User: The target is a bacterial DUF3969 family protein: MLQPASLAILQLLDSKTVPDKEVRYLIGWQALVLVELLQRRLVTVRYAEQMLFNLDVVQRLDRRRLRDCVEVVDWGMQLEDWEAHTPEHLTEALSRIGGLAQRLLAPRNRAQAKRKNKKQIRIRPRSAGRQADANR
The starting nanobody, numbered sequentially along its chain: EVQLVESGGGLVQAGGSLRLSCVASGIILSGRSMAWYRQPPGNERDWVATIASDKTFYADSVKGRFTVSRDNAKNTLYLQMNSLEPEDTATYYCWDFRNRIWGQGTLVTVSS

A model of the two together, with the target as the first chain:
Amino acid sequence: MLQPASLAILQLLDSKTVPDKEVRYLIGWQALVLVELLQRRLVTVRYAEQMLFNLDVVQRLDRRRLRDCVEVVDWGMQLEDWEAHTPEHLTEALSRIGGLAQRLLAPRNRAQAKRKNKKQIRIRPRSAGRQADANR
Amino acid sequence: EVQLVESGGGLVQAGGSLRLSCVASGIILSGRSMAWYRQPPGNERDWVATIASDKTFYADSVKGRFTVSRDNAKNTLYLQMNSLEPEDTATYYCWDFRNRIWGQGTLVTVSS
């Protein structure tokens, strides 16, 4: 069954022309707005799930490899269970979502990556990734 | 396909301990929010514990006695249950919030 608001965000996430930075802004602001509305009891958890915190959204974010965005939506998908079982955990979950969403909006990493390109004489012999053969 | 298989249940005396396991296939548990629920005989499923990112949460009835954890290398979720009481008798299920699936359950019976 089509849900109009969910369809709109899915179309944006499926777009080949929307860059990952803009996706982070989209997810970050929508999550913050939903958290505020939920805290003010102006919308229901079910509404927030229909708008953002659902499997269709998280699958698309996962295909883009946007793990920070995936974490926001993953926390949001737990809200129904928190509401049903412990209201104090709902408050903590909403605060956590808000904090994660704020990190999506922080403008911090691009200029740093370019500046780190300054002739790194730091030779690193062969320890490139030695996470004890854990995973990749 | 995605499967969750619980194990480790059994009969235990009150005051005893058990560790339940939930082995996942078709998904990777690292970083994923997962939960344990239980269904006492004749009752609805009740939430027990959740592991989400770097945090864990517990129902008041089990706090201090149960511990949820995971082993990412084995793709396995655990529930360590200590100081078991007869009221803990239930079928225990693991739950994947993202795919909204349950395992088959593992029965825990705590006798006086």
Every structure and binding effect discussed here is a computational prediction, not a measurement.

Would you expect S33D with F57L to loosen this binder's hold on the target?

Model: Yes, the predicted hold loosens greatly, with no reliable pose. The binder's S33, in CDR1, hydrogen-bonds to target D74 and Q78, while F57, in CDR2, rests against target W75, W82 and E92. Aspartate may repel D74, and leucine offers the tryptophans less surface. The starting design remains the baseline.

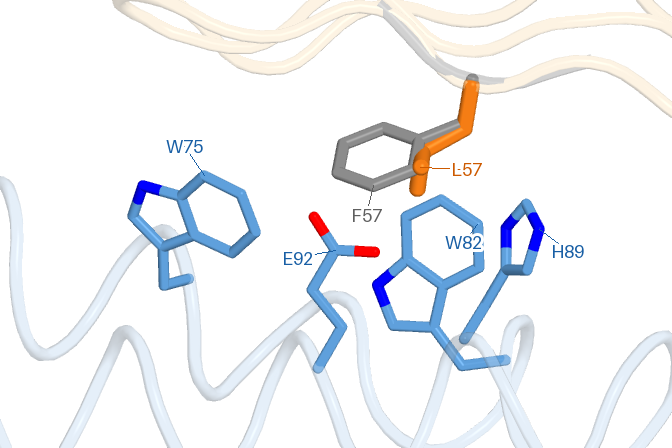
F57L overlaid on the baseline pose near target W75 and W82, with the old side chain gray, the new orange and target residues blue. In every panel, a dashed line is a polar contact in that particular model; the description keeps to bonds found in a majority of the models.

User: Is the R100Y variant predicted to be the better binder?

Model: No, it is predicted far worse. R100, in CDR3, forms a salt bridge with target E80. The variant cannot be placed confidently, but tyrosine lacks the positive charge, which probably matters here.

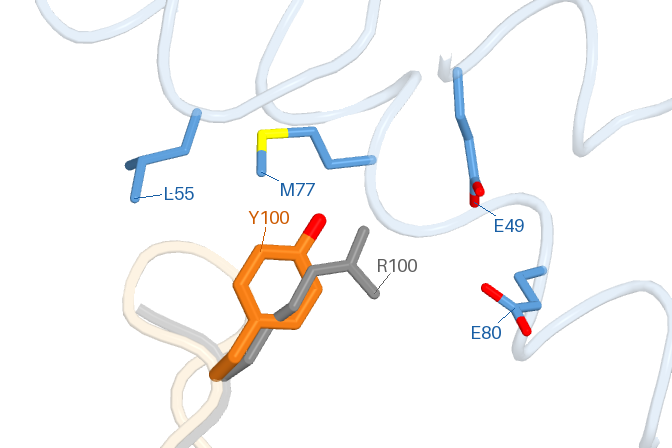
R100Y overlaid on the baseline pose near target M77 and E80.

User: Compare D54L plus F97P with the baseline: which should bind more tightly?

Model: The baseline, by a wide predicted margin. D54 in CDR2 pairs with target R96, and F97 in CDR3 lies against target Q78 and D81. The variant, which finds no convincing pose, gives up both charge and ring, and proline may distort the loop.

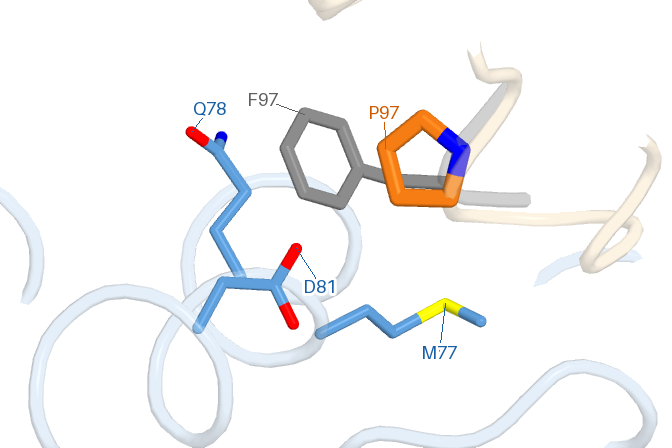
F97P overlaid on the baseline pose near target Q78 and D81.

User: Consider Y58E with N99D. Does it raise, lower or preserve binding?

Model: It sharply lowers predicted binding and leaves the pose uncertain. Y58 in CDR2 only grazes target H89, as N99 in CDR3 does target L55. Such faint contacts explain little, though added negative charge may suit this acidic site poorly.

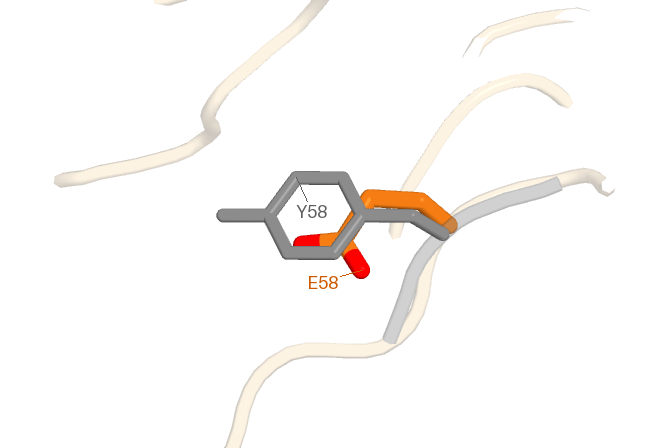
Y58E, with no target residue close enough to draw.

User: Would you expect T50S with S53Q to loosen the hold?

Model: Yes, it loosens in the prediction, and no dependable pose emerges. In CDR2, T50 touches target W82 and S53 hydrogen-bonds to target E71 and W75. Serine loses a methyl group, while glutamine may be too long for those bonds.

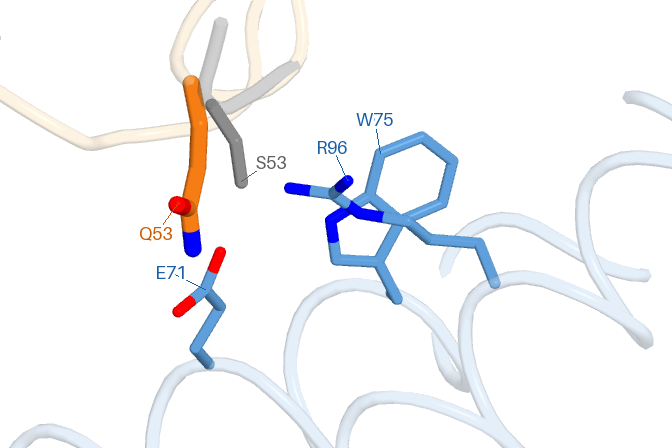
S53Q overlaid on the baseline pose near target E71 and W75.

User: Is R32Y predicted to make a better binder?

Model: Yes, far better. In CDR1, R32 merely brushes target D74, whereas Y32 hydrogen-bonds to target D62 and packs against V70. Tyrosine seems to suit this spot by offering both a hydroxyl and a nonpolar ring. The binder's R100 gains a salt bridge to target D81, although R98 loses target V58 and D74. This design becomes the baseline.

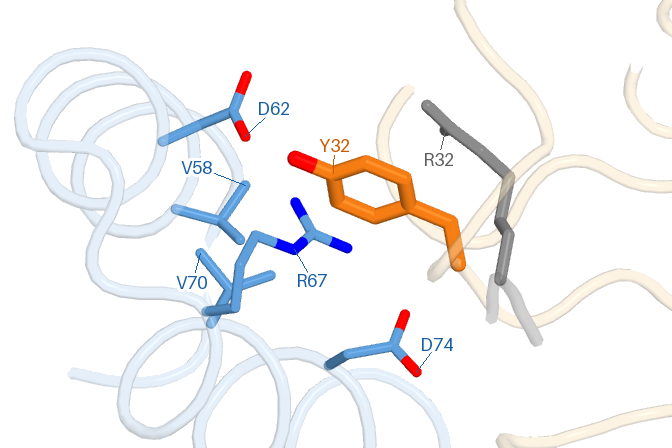
R32Y with target D62, V70 and D74.

User: Which should bind more tightly, S53T plus R98Y or the new baseline?

Model: The baseline is strongly favored in the prediction, and the variant has no trustworthy pose. S53 bonds to target E71 and W75, and R98 in CDR3 lies along target L55 and M77. Threonine's branch or tyrosine's rigid ring may fit poorly.

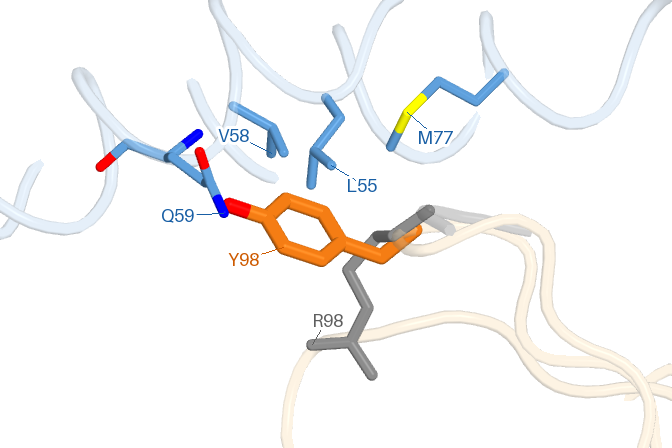
R98Y overlaid on the baseline pose near target L55 and M77.

User: Does K55E with F57Y raise, lower or preserve binding?

Model: It raises predicted binding. K55 in CDR2 puts a positive charge beside target R96, and E55 turns that likely repulsion into a salt bridge. Y57 keeps phenylalanine's packing against target W75 and W82. The charge reversal is the likelier cause, though neither substitution appears alone. Both join the baseline.

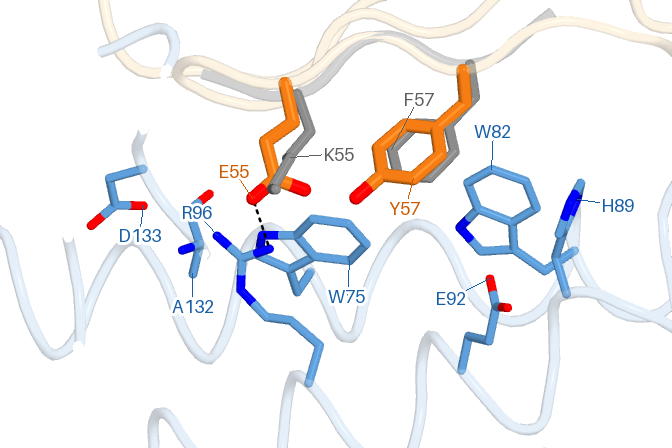
K55E and F57Y with target W75, W82 and R96.

User: Would you expect A52Y with D54N to loosen the hold?

Model: Yes, the modelled hold loosens greatly. A52 in CDR2 touches target W75; Y52 keeps that contact and adds a hydrogen bond to target E71. Neither D54 nor N54 has a steady contact now. The binder's R98 gains salt bridges to target D62 and D74, but Y32 loses D62 and V70, and G31 its backbone bond to target R67. The bulky ring may pry CDR1 away.

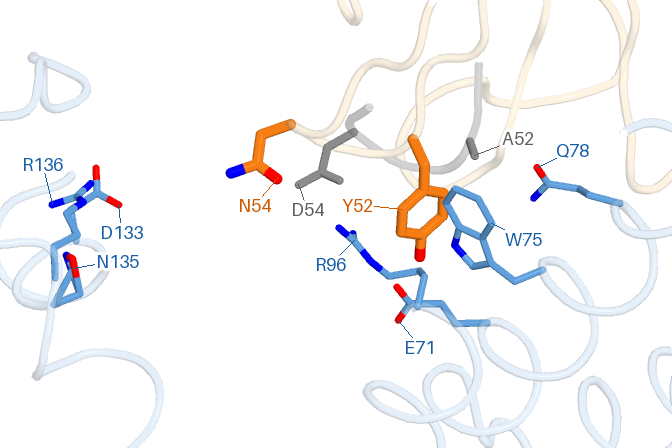
A52Y and D54N with target E71, W75 and R96.

User: Is A52P with F97P predicted to be the better binder?

Model: No, it is predicted far worse, without a credible pose. A52 sits against target W75, and F97 against Q78 and D81. Prolines restrict the backbone and remove its amide hydrogen, so either loop could lose its shape.

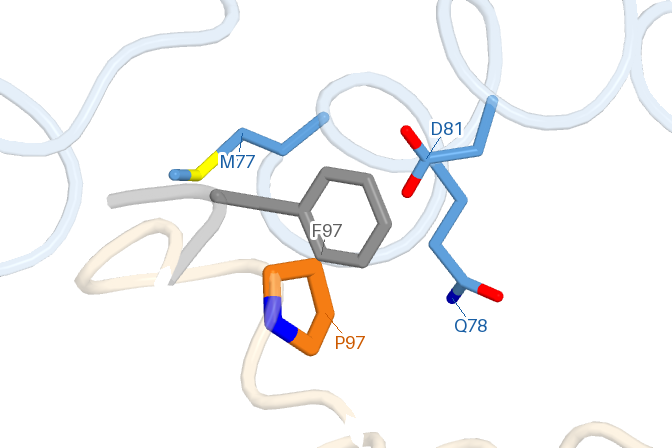
F97P with target M77, Q78 and D81.

User: Compare S30D plus N99Y with the baseline: which binds more tightly?

Model: The variant is predicted to. S30 in CDR1 hardly reaches target R67, but D30 forms a salt bridge with it. Y99 turns a glancing contact with target L55 into packing and hydrogen-bonds to target Q59. The pose shifts and the binder's G31 loses its backbone bond to R67. Either substitution could supply the gain, and both enter the baseline.

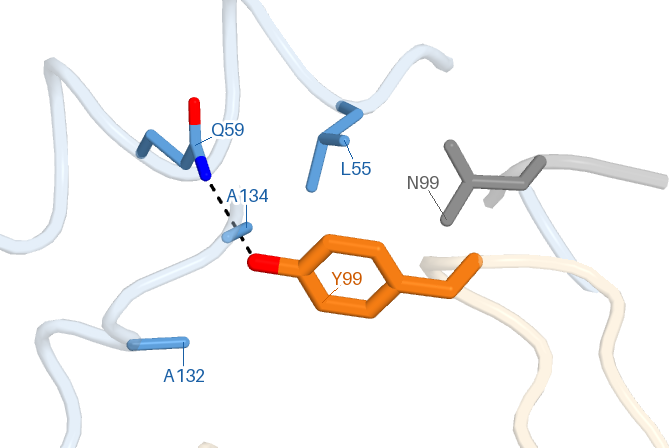
N99Y with target L55 and Q59.

User: Consider A52N with F97L. What happens to binding?

Model: Predicted binding drops steeply. N52 still touches target W75, but L97 contacts target M77 and Q78 instead of Q78 and D81. The pose moves, and framework Y37 loses its hydrogen bond to target H85. Leucine may substitute poorly for a flat ring, or asparagine may crowd W75.

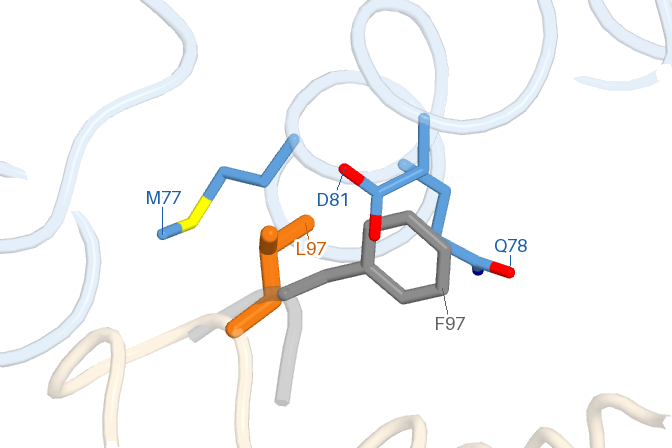
F97L with target M77, Q78 and D81.

User: Would you expect D30F with S53R to loosen the hold?

Model: Yes, it is predicted to loosen. F30 gives up the salt bridge and only skims target R67. In a shifted pose, R53 forms a salt bridge with target E71 but loses serine's hydrogen bond to W75. The new charge pair apparently fails to cover the losses.

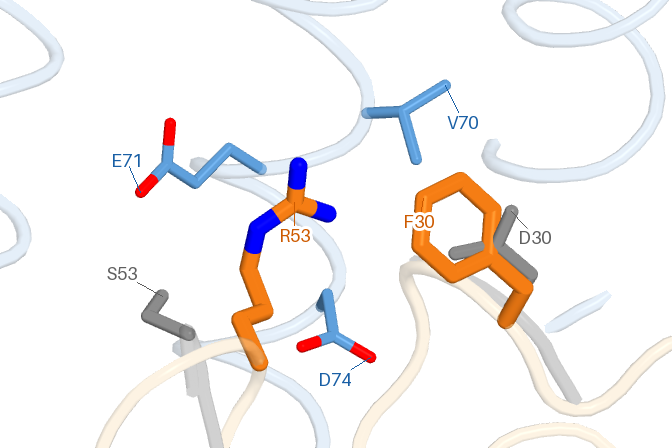
S53R and D30F near target V70, E71 and D74, with the baseline overlaid on the variant's pose.

User: Is Y57R with Y99F predicted to bind better?

Model: No, far worse. R57 keeps target W82 but trades W75 for H89, and F99 keeps target L55 but lacks the hydroxyl that bonds to Q59. As the pose shifts, the binder's Y37, T50 and S53 lose links to target H85, W82 and W75, respectively. The ring at 57 may help seat CDR2.

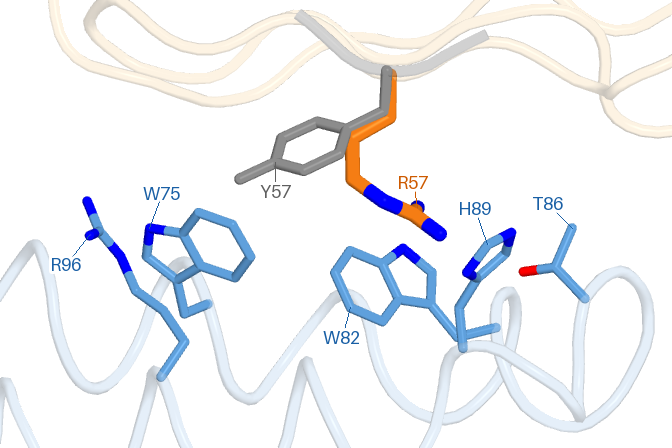
Y57R with target W75, W82 and H89.

User: Which should bind more tightly, G31E plus R98M or the baseline?

Model: The baseline, by a large computed margin. E31 in CDR1, like glycine, scarcely meets target R67, and M98 packs against target L55 and V58 instead of M77. The binder shifts, with S53 gaining packing on target E71 but framework Y37 and W47 losing target H85. Making the binder more negative near an acidic surface may contribute.

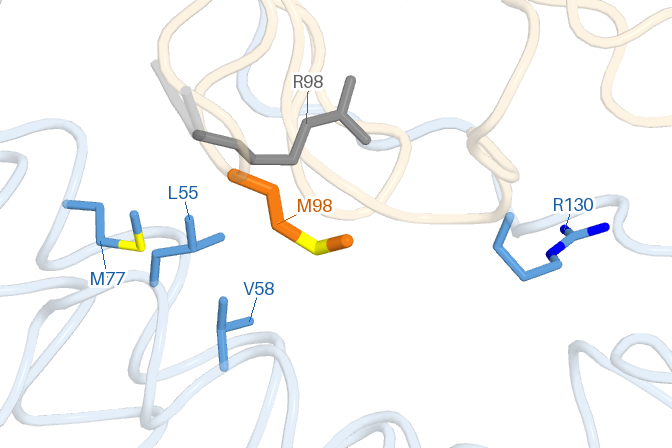
R98M with target L55, V58 and M77.

User: Does I28T raise, lower or preserve binding?

Model: It roughly preserves predicted binding, so the baseline stays. Neither residue at this CDR1 position contacts the target steadily. The pose shifts and the binder's Y37 loses its bond to target H85, which suggests that bond alone matters little.

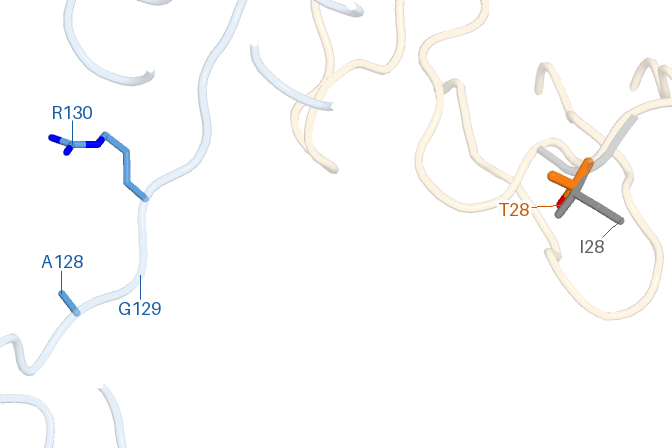
I28T with target A128, G129 and R130.

User: Would you expect S33N with F97I to loosen the hold?

Model: Yes, the predicted loss is large. N33 keeps the hydrogen bonds to target D74 but not to Q78, and I97 exchanges target D81 for M77. With the pose altered, the binder's R98 and R100 lose target M77, and Y99 its bond to Q59. CDR3 may need the ring at 97 for positioning, though N33 could share the blame.

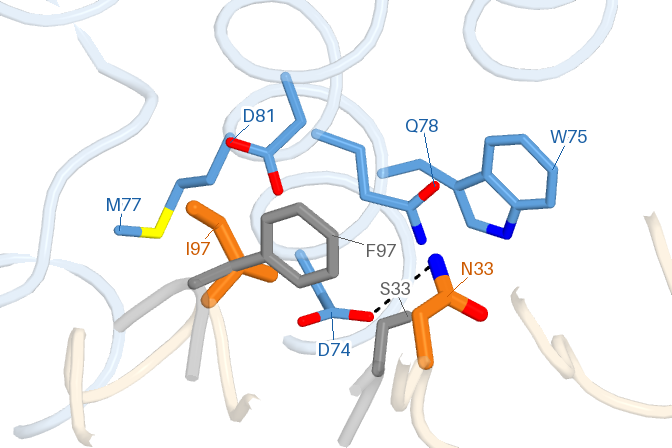
S33N and F97I with target D74, M77, Q78 and D81.

User: Is I28L with R100P predicted to be the better binder?

Model: No, it is predicted worse. Position 28 still has no steady contact. P100 touches target L55 but forfeits arginine's salt bridges to E80 and D81 and its bond to M77's backbone, the likely main cost. The shifted CDR1 gains contacts with target R67 and D74 but loses the bond to D62 and packing on Q78.

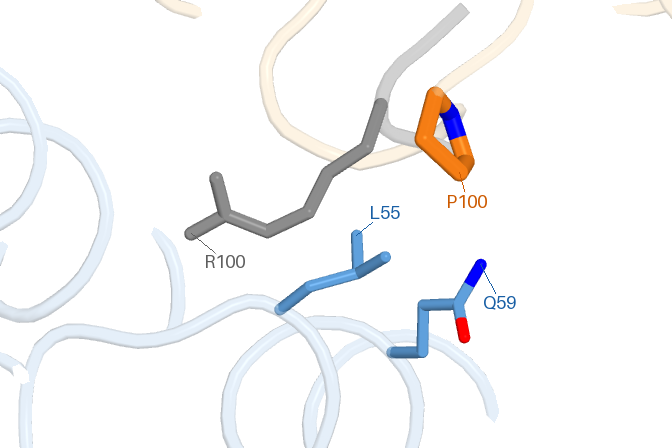
R100P near target L55 and Q59, with the baseline overlaid on the variant's pose.

User: Which design is best overall?

Model: The one carrying S30D, R32Y, K55E, F57Y and N99Y, which has a confidently modelled interface and is predicted to bind far better than the start: EVQLVESGGGLVQAGGSLRLSCVASGIILDGYSMAWYRQPPGNERDWVATIASDETYYADSVKGRFTVSRDNAKNTLYLQMNSLEPEDTATYYCWDFRYRIWGQGTLVTVSS

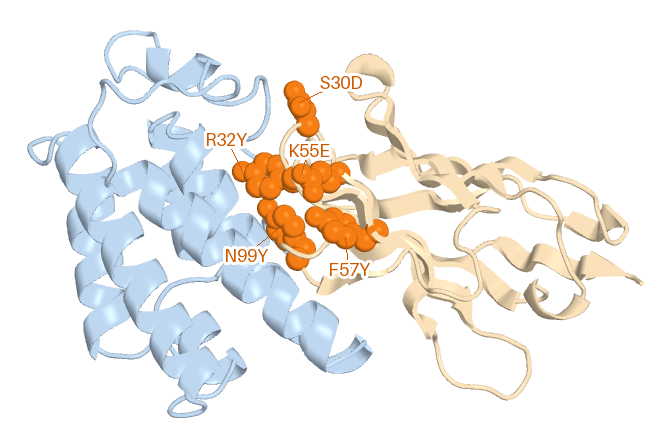
The final complex, with the target pale blue, the binder pale orange and substituted side chains as orange spheres.

User: What does this target want from a binder?

Model: The predictions favor aromatic packing and matched charges across its helices. The clearest evidence, from single substitutions, supports binder Y32 against target D62 and V70, and R100 against E80 and D81.

Paired substitutions suggest acids at binder 30 and 55 facing target R67 and R96, tyrosine at 99 for L55 and Q59, an aromatic at 57 for W75 and W82, and phenylalanine at 97 for Q78 and D81. They also favor keeping R98 and the small S33, T50, A52 and S53. Framework Y37 and W47 and CDR3's W95 contact the target's D81, W82 and H85 patch but are never varied.

The predictions argue against prolines in CDR3, larger residues at 33, 52 or 53, losing the rings at 57 or 97, and acids with no positive partner. A new contact seems to help only when it leaves the rest of the interface largely intact.